The target was a DUF922 domain-containing protein from Sphingobium, possibly a single domain of the full protein. The site lay along one face of a helix that carries charged, polar and hydrophobic side chains, and extended onto neighboring strands. The binder was a 114-residue nanobody, numbered here sequentially along its chain rather than by an antibody scheme.

Target sequence: MLSLVIATAVAASAPVHQTTVDHEGVTYHVNYRQTVTTKMRTIGISPGSRPGNQRCVWSATVQLDREIRRDRDTAPLVRRLAGDGHRVEGQVPGRCAGRRDYVETQIATSIEKARDKITAMAEADRANLPGEIRAAQALAMR

Starting nanobody: QVQLQESGGGLVQAGGSLRLSCAASGSTSSISAMGWYRQAPGKQREFVAISGRDHTHYAGSVKGRFTISRDNAKNTVYLQMNSLEPEDTAVYYCNVLIRLSYYWGQGTQVTVSA

The predicted pose of the binder on its target:
């Protein structure tokens, strides 16, 4: 009997949406990963503002990177979806400095509330997949 | 790099309870939030709950039944699942948020029988 030592797995970044597409008898695996860019700015109401009167105003834009892979041993085709992405906004009490973890949690929560809209971006991209595969095949044959 | 270890899954009857645990180790200083996602057969992975430093959020389908908690000293997150329904059957994945990227464990199976 073979004993297997199971080590604690290293956490992996996971896609937010997955699908497959069949093209000319080949099944391709498609993964969408999100990239979030953020802006934040502390606002206050006067010089020497009391700490409780300041707010950190933030925005975040979610863009999707599409990975198309034929199999595990093949290098994937990676492309950012066109368009401006999906924007979420909010604010938290206090200055942005020193509250990074709190702001990041608020951003993550807001993104999860918008998850259906982000998933719809990936679902709408399905119509583009045959053309992307054909274009990649044409480049490989050059 | 961060390692995640989930535990606490299993088989339970509808109406029952389970408590999931997930411990993070390795480069944990950049973790801003810990949480849980799940994936039922034939479905996409879906959000369950997230816990930041002093803030939590739940998916609507589990609010009131599930409670997330966190032991920051141990870098461990828990999910107390009460009033379980067969629709809660899924693989439950621990996740951590680092620089707004999600990192996942290998998952633990929860099966709720009618």
């Amino acid at each position: 009997m073979l004993s297997l030592v199971i080590a604690t797995a290293v956490a992996a970044s996971a896609p937010v949406h997955q699908t497959t597409v069949d093209h000319e008898g080949v099944t391709y695996h498609v993964n969408y990963r999100q990239t979030v860019t953020t802006k934040m700015r502390t606002i206050g109401i006067s010089p020497g503002s009391r700490p409780g009167n300041q707010r950190c105003v933030w925005s975040a834009t979610v863009q999707l990177d599409r990975e198309i892979r034929r199999d595990r041993d093949t290098a994937p085709l990676v492309r950012r979806l066109a368009g401006d992405g999906h924007r979420v906004e909010g604010q938290v009490p206090g200055r942005c400095a020193g509250r990074r973890d709190y702001v990041e949690t608020q951003i993550a929560t807001s993104i999860e509330k918008a998850r259906d809209k982000i998933t719809a971006m990936a679902e709408a991209d399905r119509a583009n997949l045959p053309g992307e595969i054909r274009a990649a095949q044409a480049l490989a044959m050059r | 790099q961060v390692q995640l270890q989930e535990s606490g899954g299993g088989l339970v009857q509808a109406g029952g309870s389970l408590r999931l645990s997930c411990a993070a180790s390795g480069s944990t200083s950049s973790i801003s939030a810990m949480g849980w996602y799940r994936q039922a057969p034939g479905k996409q992975r879906e959000f369950v709950a997230i816990s930041g430093r002093d803030h939590t959020h739940y998916a609507g389908s589990v609010k009131g039944r599930f409670t997330i908690s966190r032991d920051n000293a141990k870098n461990t997150v828990y999910l107390q699942m009460n009033s379980l329904e067969p629709e809660d059957t899924a693989v439950y994945y621990c996740n951590v948020l680092i620089r707004l990227s999600y990192y996942w464990g290998q998952g633990t199976q929860v099966t709720v029988s009618a």

Every structure and every change in binding described here was computed, not measured in a laboratory.

In the starting model, the nanobody's CDR1 and CDR2 loops met the helix between target Asp101 and Lys113, while CDR3 reached target Val36, Glu104 and Ile107. The framework touched target Glu112 and the target's N-terminal stretch. Each round applied one or more swaps to the incumbent, the best design up to that point.

Round 1, p.Asp54Glu, left predicted affinity about the same. This CDR2 residue rested against target Tyr102 with either side chain, and the extra methylene found no new partner. Nearby, binder His55 gained contact with target Thr109 but lost its hydrogen bond to Gln106. The starting design stayed the incumbent.

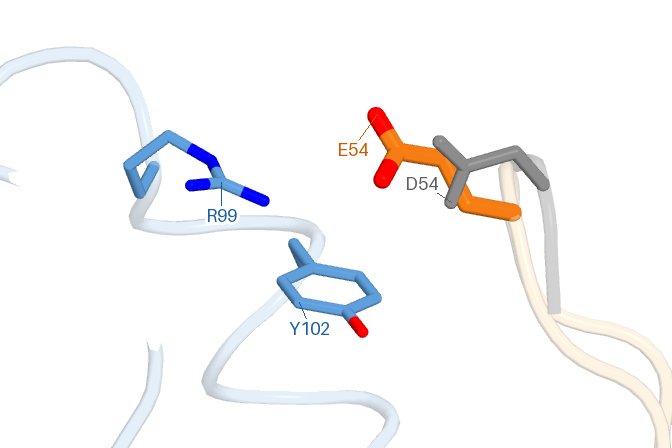
p.Asp54Glu beside target Arg99 and Tyr102, with the old side chain in gray, the new one in orange and target residues in blue. In every panel, a dashed line is a polar contact in that particular model; the description keeps to bonds found in a majority of the models.

In round 2, p.Ile50Leu scored level with the incumbent. Isoleucine at this CDR2 position had only grazed target Ala108 and Thr109, whereas leucine settled against Ala108. Binder Tyr102 and Trp104 also picked up contacts, but these brought no net gain, and the swap was dropped.

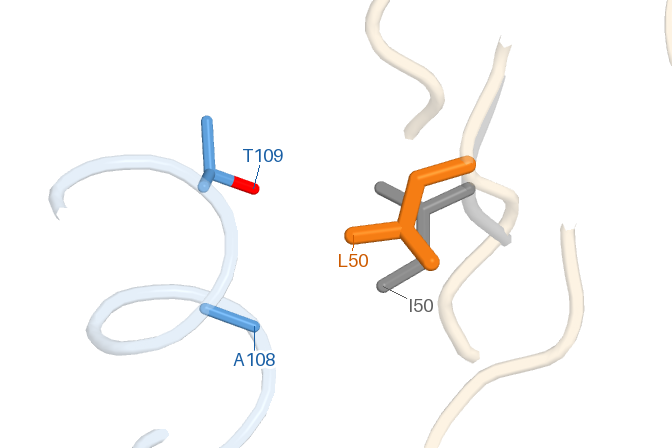
p.Ile50Leu with target Ala108 and Thr109.

Round 3 tried p.Leu100Asn, which was predicted to weaken binding. The CDR3 leucine had nestled against target Val36, Glu104 and Ile107, and the variant could not be placed reliably on the target. A polar amide was probably a poor substitute beside the hydrocarbon side chains of valine and isoleucine.

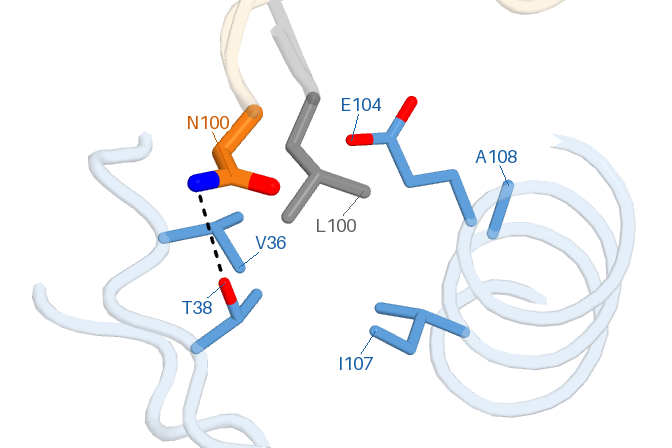
p.Leu100Asn with target Val36, Thr38, Glu104, Ile107 and Ala108.

With p.Gly52Arg in round 4, predicted affinity was lower. The CDR2 glycine had just brushed target Thr105, and the arginine variant yielded no trustworthy binding geometry. There may have been too little room for a long side chain so near the helix. Glycine stayed.

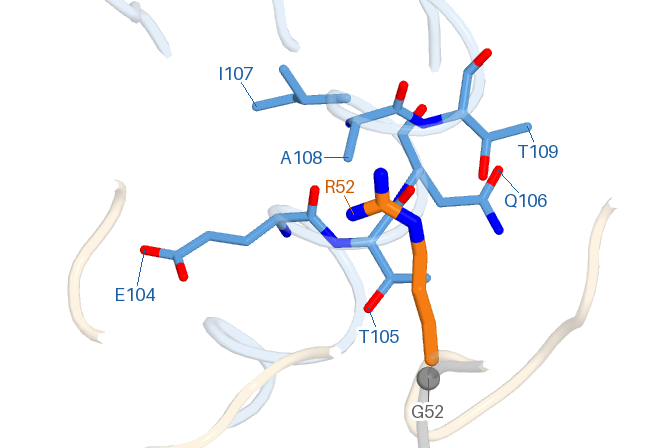
p.Gly52Arg laid onto the earlier design's pose, with target Glu104 through Thr109.

The swap in round 5, p.Ser29Arg, made no appreciable difference to predicted binding. Neither residue at this CDR1 position kept a consistent contact with the target, so the added charge had no evident partner. Binder His55 again lost its hydrogen bond to target Gln106, and the incumbent stood.

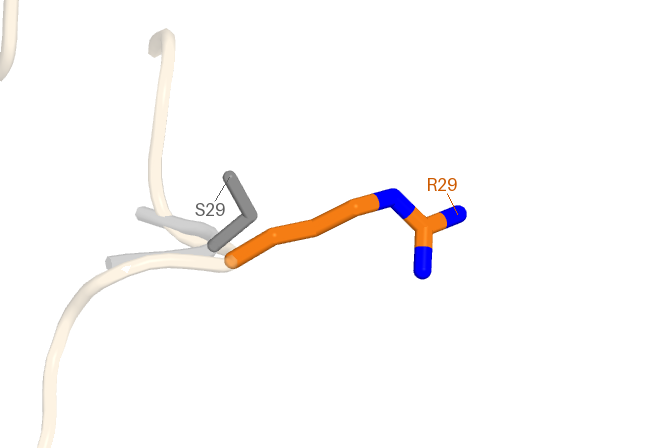
p.Ser29Arg, with no target residue close enough to be drawn.

Round 6 introduced p.His55Leu, which was predicted to strengthen binding. The CDR2 histidine had lain against target Thr105 and Gln106 and hydrogen-bonded to the latter. Leucine gave up that bond but covered both residues and Thr109 too. Threonine methyl groups offer nonpolar surface, which plausibly suited leucine better. The variant became the incumbent despite losing the contact of binder Leu97 with target Ala108 and the hydrogen bond from binder Tyr102 to target Glu112.

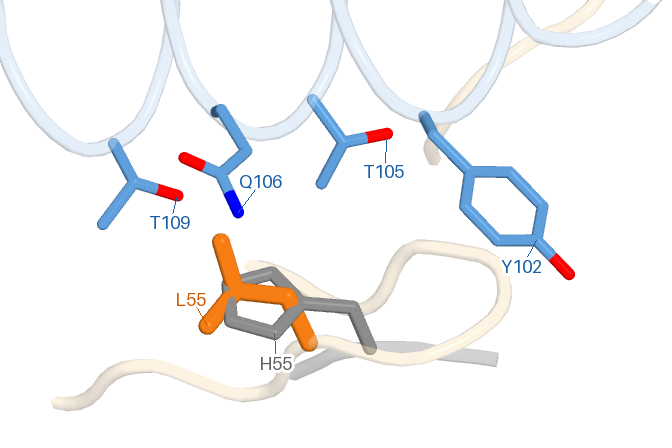
p.His55Leu with target Tyr102, Thr105, Gln106 and Thr109.

In round 7, p.Arg53Pro scored above that incumbent and was carried forward. The CDR2 arginine had formed a salt bridge with target Asp101 at the start, but by now it only leaned on target Tyr102. Proline fitted against both residues, and binder Ala33 came into contact with target Thr105. The compact ring may have stiffened the loop and let it sit closer to the helix.

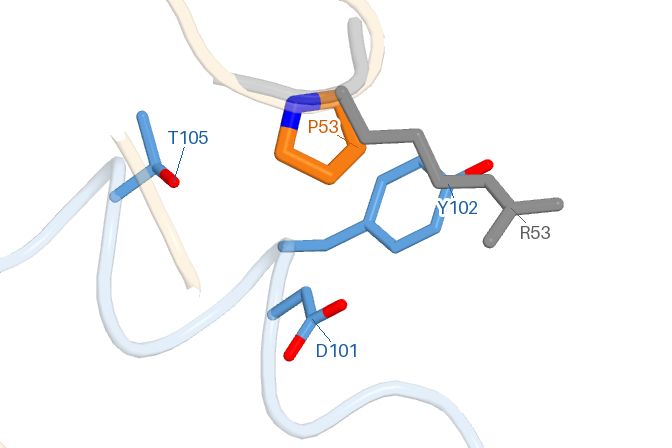
p.Arg53Pro with target Asp101, Tyr102 and Thr105.

Round 8, p.Asp54Arg, lowered predicted affinity. Like the aspartate, arginine touched target Tyr102, but it brought a positive charge close to target Arg99, making repulsion a likely cause. Binder Leu55 also slipped off target Thr109. Regained framework contacts with target Val10 and Ala11 did not compensate, and the swap was discarded.

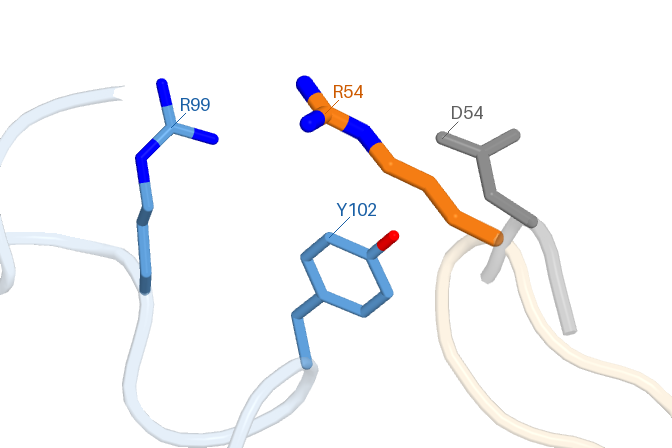
p.Asp54Arg with target Arg99 and Tyr102.

Round 9 paired p.Pro53Arg/p.Leu55Phe and scored far below the incumbent. The restored arginine had no lasting hold on the target, forfeiting proline's contacts with target Asp101 and Tyr102, and binder Ala33 left target Thr105. Phenylalanine covered the same residues as leucine, and binder Leu100 and Tyr102 regained contacts elsewhere. Undoing round 7 probably contributed, but phenylalanine's share could not be separated out.

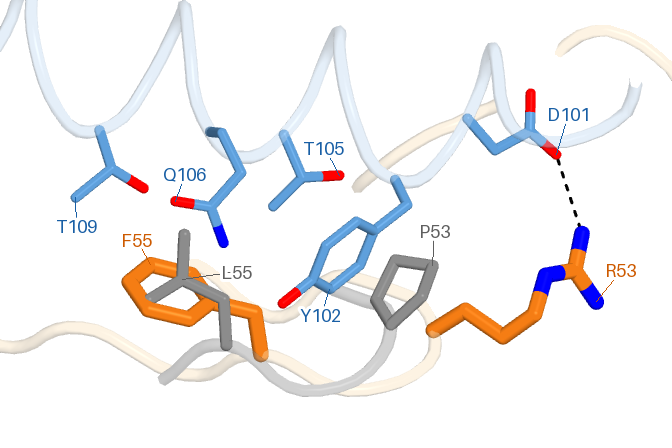
p.Pro53Arg/p.Leu55Phe with target Asp101, Tyr102, Thr105, Gln106 and Thr109.

Predicted affinity was higher in round 10, with p.Asp54Gly/p.Arg99Tyr. Glycine kept only a faint contact with target Tyr102. In CDR3, binder Arg99 had sat near the similarly charged target Arg100, whereas tyrosine lay against that residue and hydrogen-bonded through its backbone to target Glu104. The backbone of binder Leu100 now bonded to Glu104 as well. Relief of repulsion was a plausible explanation, although neither swap was tested alone. Both entered the new incumbent.

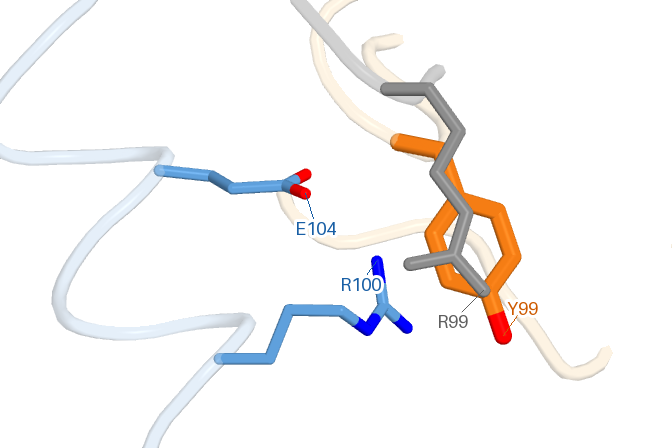
The p.Arg99Tyr swap with target Arg100 and Glu104.

In round 11, p.Tyr99Trp was predicted to bind about as well as the incumbent. Tryptophan preserved the contact with target Arg100 and the backbone hydrogen bond to Glu104. Either aromatic ring can lie favorably against an arginine, and the tyrosine hydroxyl appeared dispensable. Tyrosine was kept.

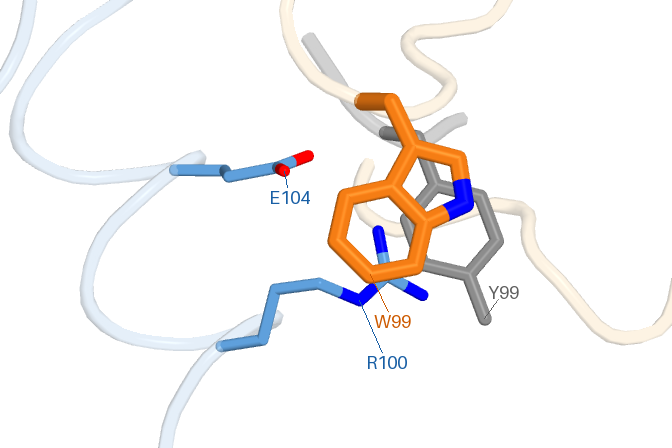
p.Tyr99Trp with target Arg100 and Glu104.

Round 12 tested p.Leu100His, and it scored below the incumbent. Leucine had been touching target Thr38, Glu104 and Ile107. Histidine kept the first two and reached Val36, but lost Ile107 and the backbone hydrogen bond to Glu104, while binder Tyr102 regained its bond to target Glu112. As with asparagine, a more polar side chain seemed ill suited to this partly hydrophobic patch.

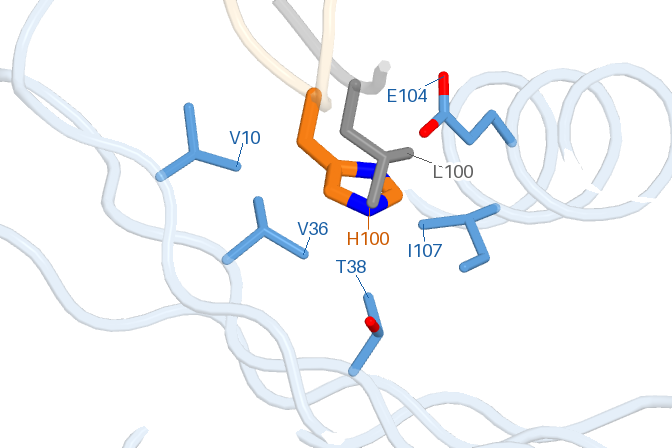
p.Leu100His with target Val36, Thr38, Glu104 and Ile107.

Round 13, p.Leu97Met/p.Tyr102Ser, was predicted to weaken binding greatly. In the incumbent's CDR3, Leu97 had rested on target Glu104, and Tyr102 had skimmed target Ala108 and Glu112. The variant had no dependable placement on the target. Those modest contacts did not explain so large a loss; either swap might have disturbed the loop's shape.

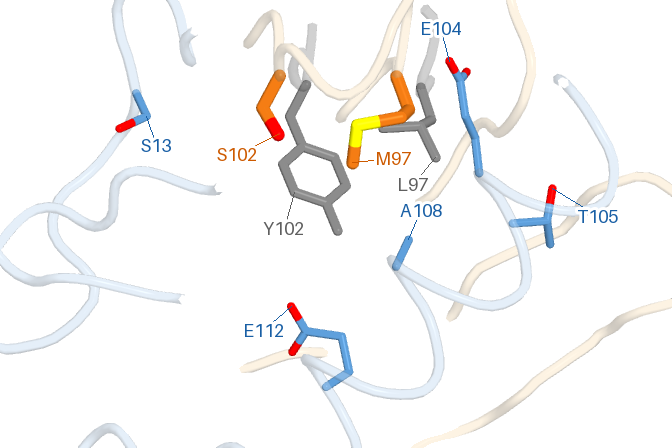
p.Leu97Met/p.Tyr102Ser with target Ser13, Glu104, Thr105, Ala108 and Glu112.

With p.Ser101Met in round 14, predicted affinity was essentially unchanged. Although it adjoined binder Leu100 in CDR3, this position made no persistent target contact as either serine or methionine. The incumbent was retained.

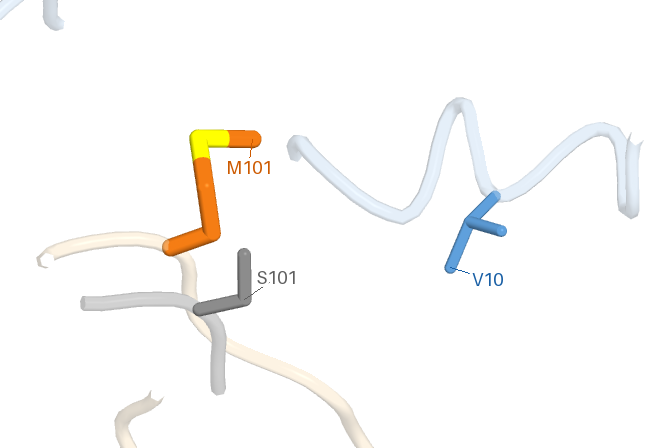
p.Ser101Met with target Val10.

In round 15, p.Tyr99Leu scored far below the incumbent. Leucine still touched target Arg100 and kept its backbone hydrogen bond to Glu104, but binder Leu100 lost its own bond to that glutamate. Since tryptophan had been tolerated, the result suggested that a flat aromatic face mattered here more than hydrophobicity alone, perhaps both to meet the arginine and to position the neighboring backbone.

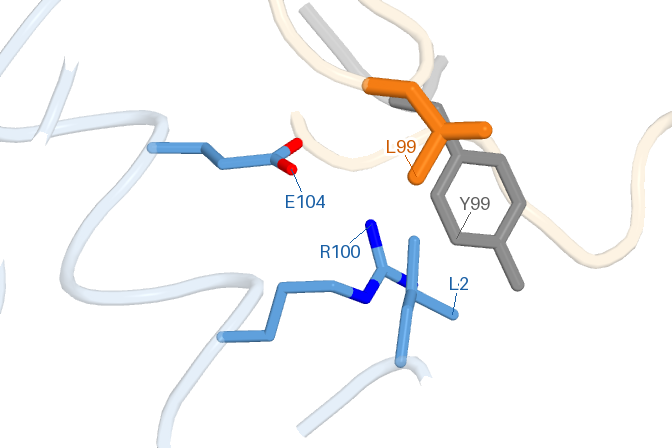
p.Tyr99Leu with target Leu2, Arg100 and Glu104.

Round 16 combined p.Gly52Ser/p.Tyr99Glu, and predicted affinity was much lower. Binder Gly52 had lain at the edge of target Thr105, and binder Tyr99 had engaged target Arg100 and Glu104; the variant's position on the target was uncertain. Glutamate might have paired with Arg100, but it removed the ring and put a negative charge near Glu104, while serine may have crowded the helix. Neither swap could be blamed alone.

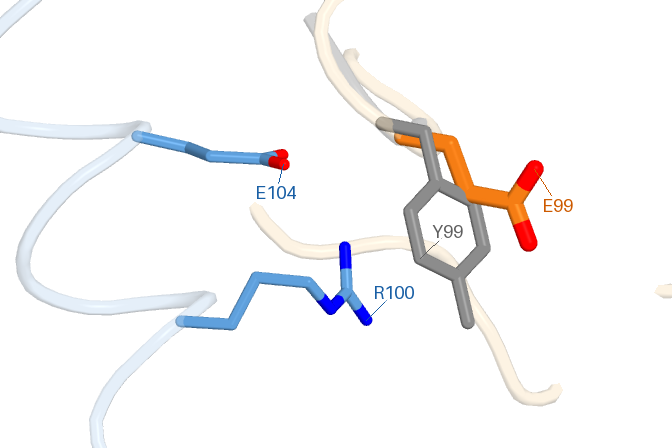
The p.Tyr99Glu swap laid onto the earlier design's pose, with target Arg100 and Glu104.

The best design overall was the incumbent from round 10, carrying p.Arg53Pro/p.Asp54Gly/p.His55Leu/p.Arg99Tyr. Its predicted affinity was far higher than that of the starting nanobody, and its interface was modelled with confidence.

Final nanobody: QVQLQESGGGLVQAGGSLRLSCAASGSTSSISAMGWYRQAPGKQREFVAISGPGLTHYAGSVKGRFTISRDNAKNTVYLQMNSLEPEDTAVYYCNVLIYLSYYWGQGTQVTVSA

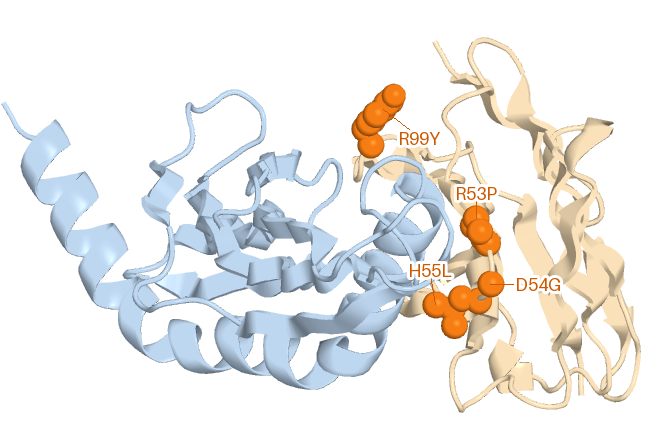
The whole final complex, with the target in pale blue, the binder in pale orange and the side chains that differ from the start as orange spheres.

Taken together, the predictions favored a binder that covered the target helix from Arg100 to Lys113 with close-fitting, mostly uncharged side chains. In CDR3, they favored an aromatic residue at position 99 against target Arg100 and leucine at 100 against target Thr38 and Ile107, with both backbones hydrogen-bonded to target Glu104. In CDR2, they favored proline at 53 against target Asp101 and Tyr102, leucine at 55 across target Thr105, Gln106 and Thr109, and glycine at 52.

Other parts of the modelled interface were never varied. Binder Ser30 and Ser32 hydrogen-bonded to target Arg100, with Ser32 also bonding to Glu104. Binder His57 lay against target Thr109 and Lys113, binder Tyr37 and Phe47 met target Glu112, and binder Gln44 reached the strand at target His17 and Gln18.

The predictions disfavored positive charge near target Arg99 and probably Arg100, asparagine or histidine at binder position 100, leucine in place of the ring at 99, and arginine at 52. Changing binder Leu97 and Tyr102 together was also costly, while the swaps tried at binder positions 29, 50 and 101 offered no predicted gain.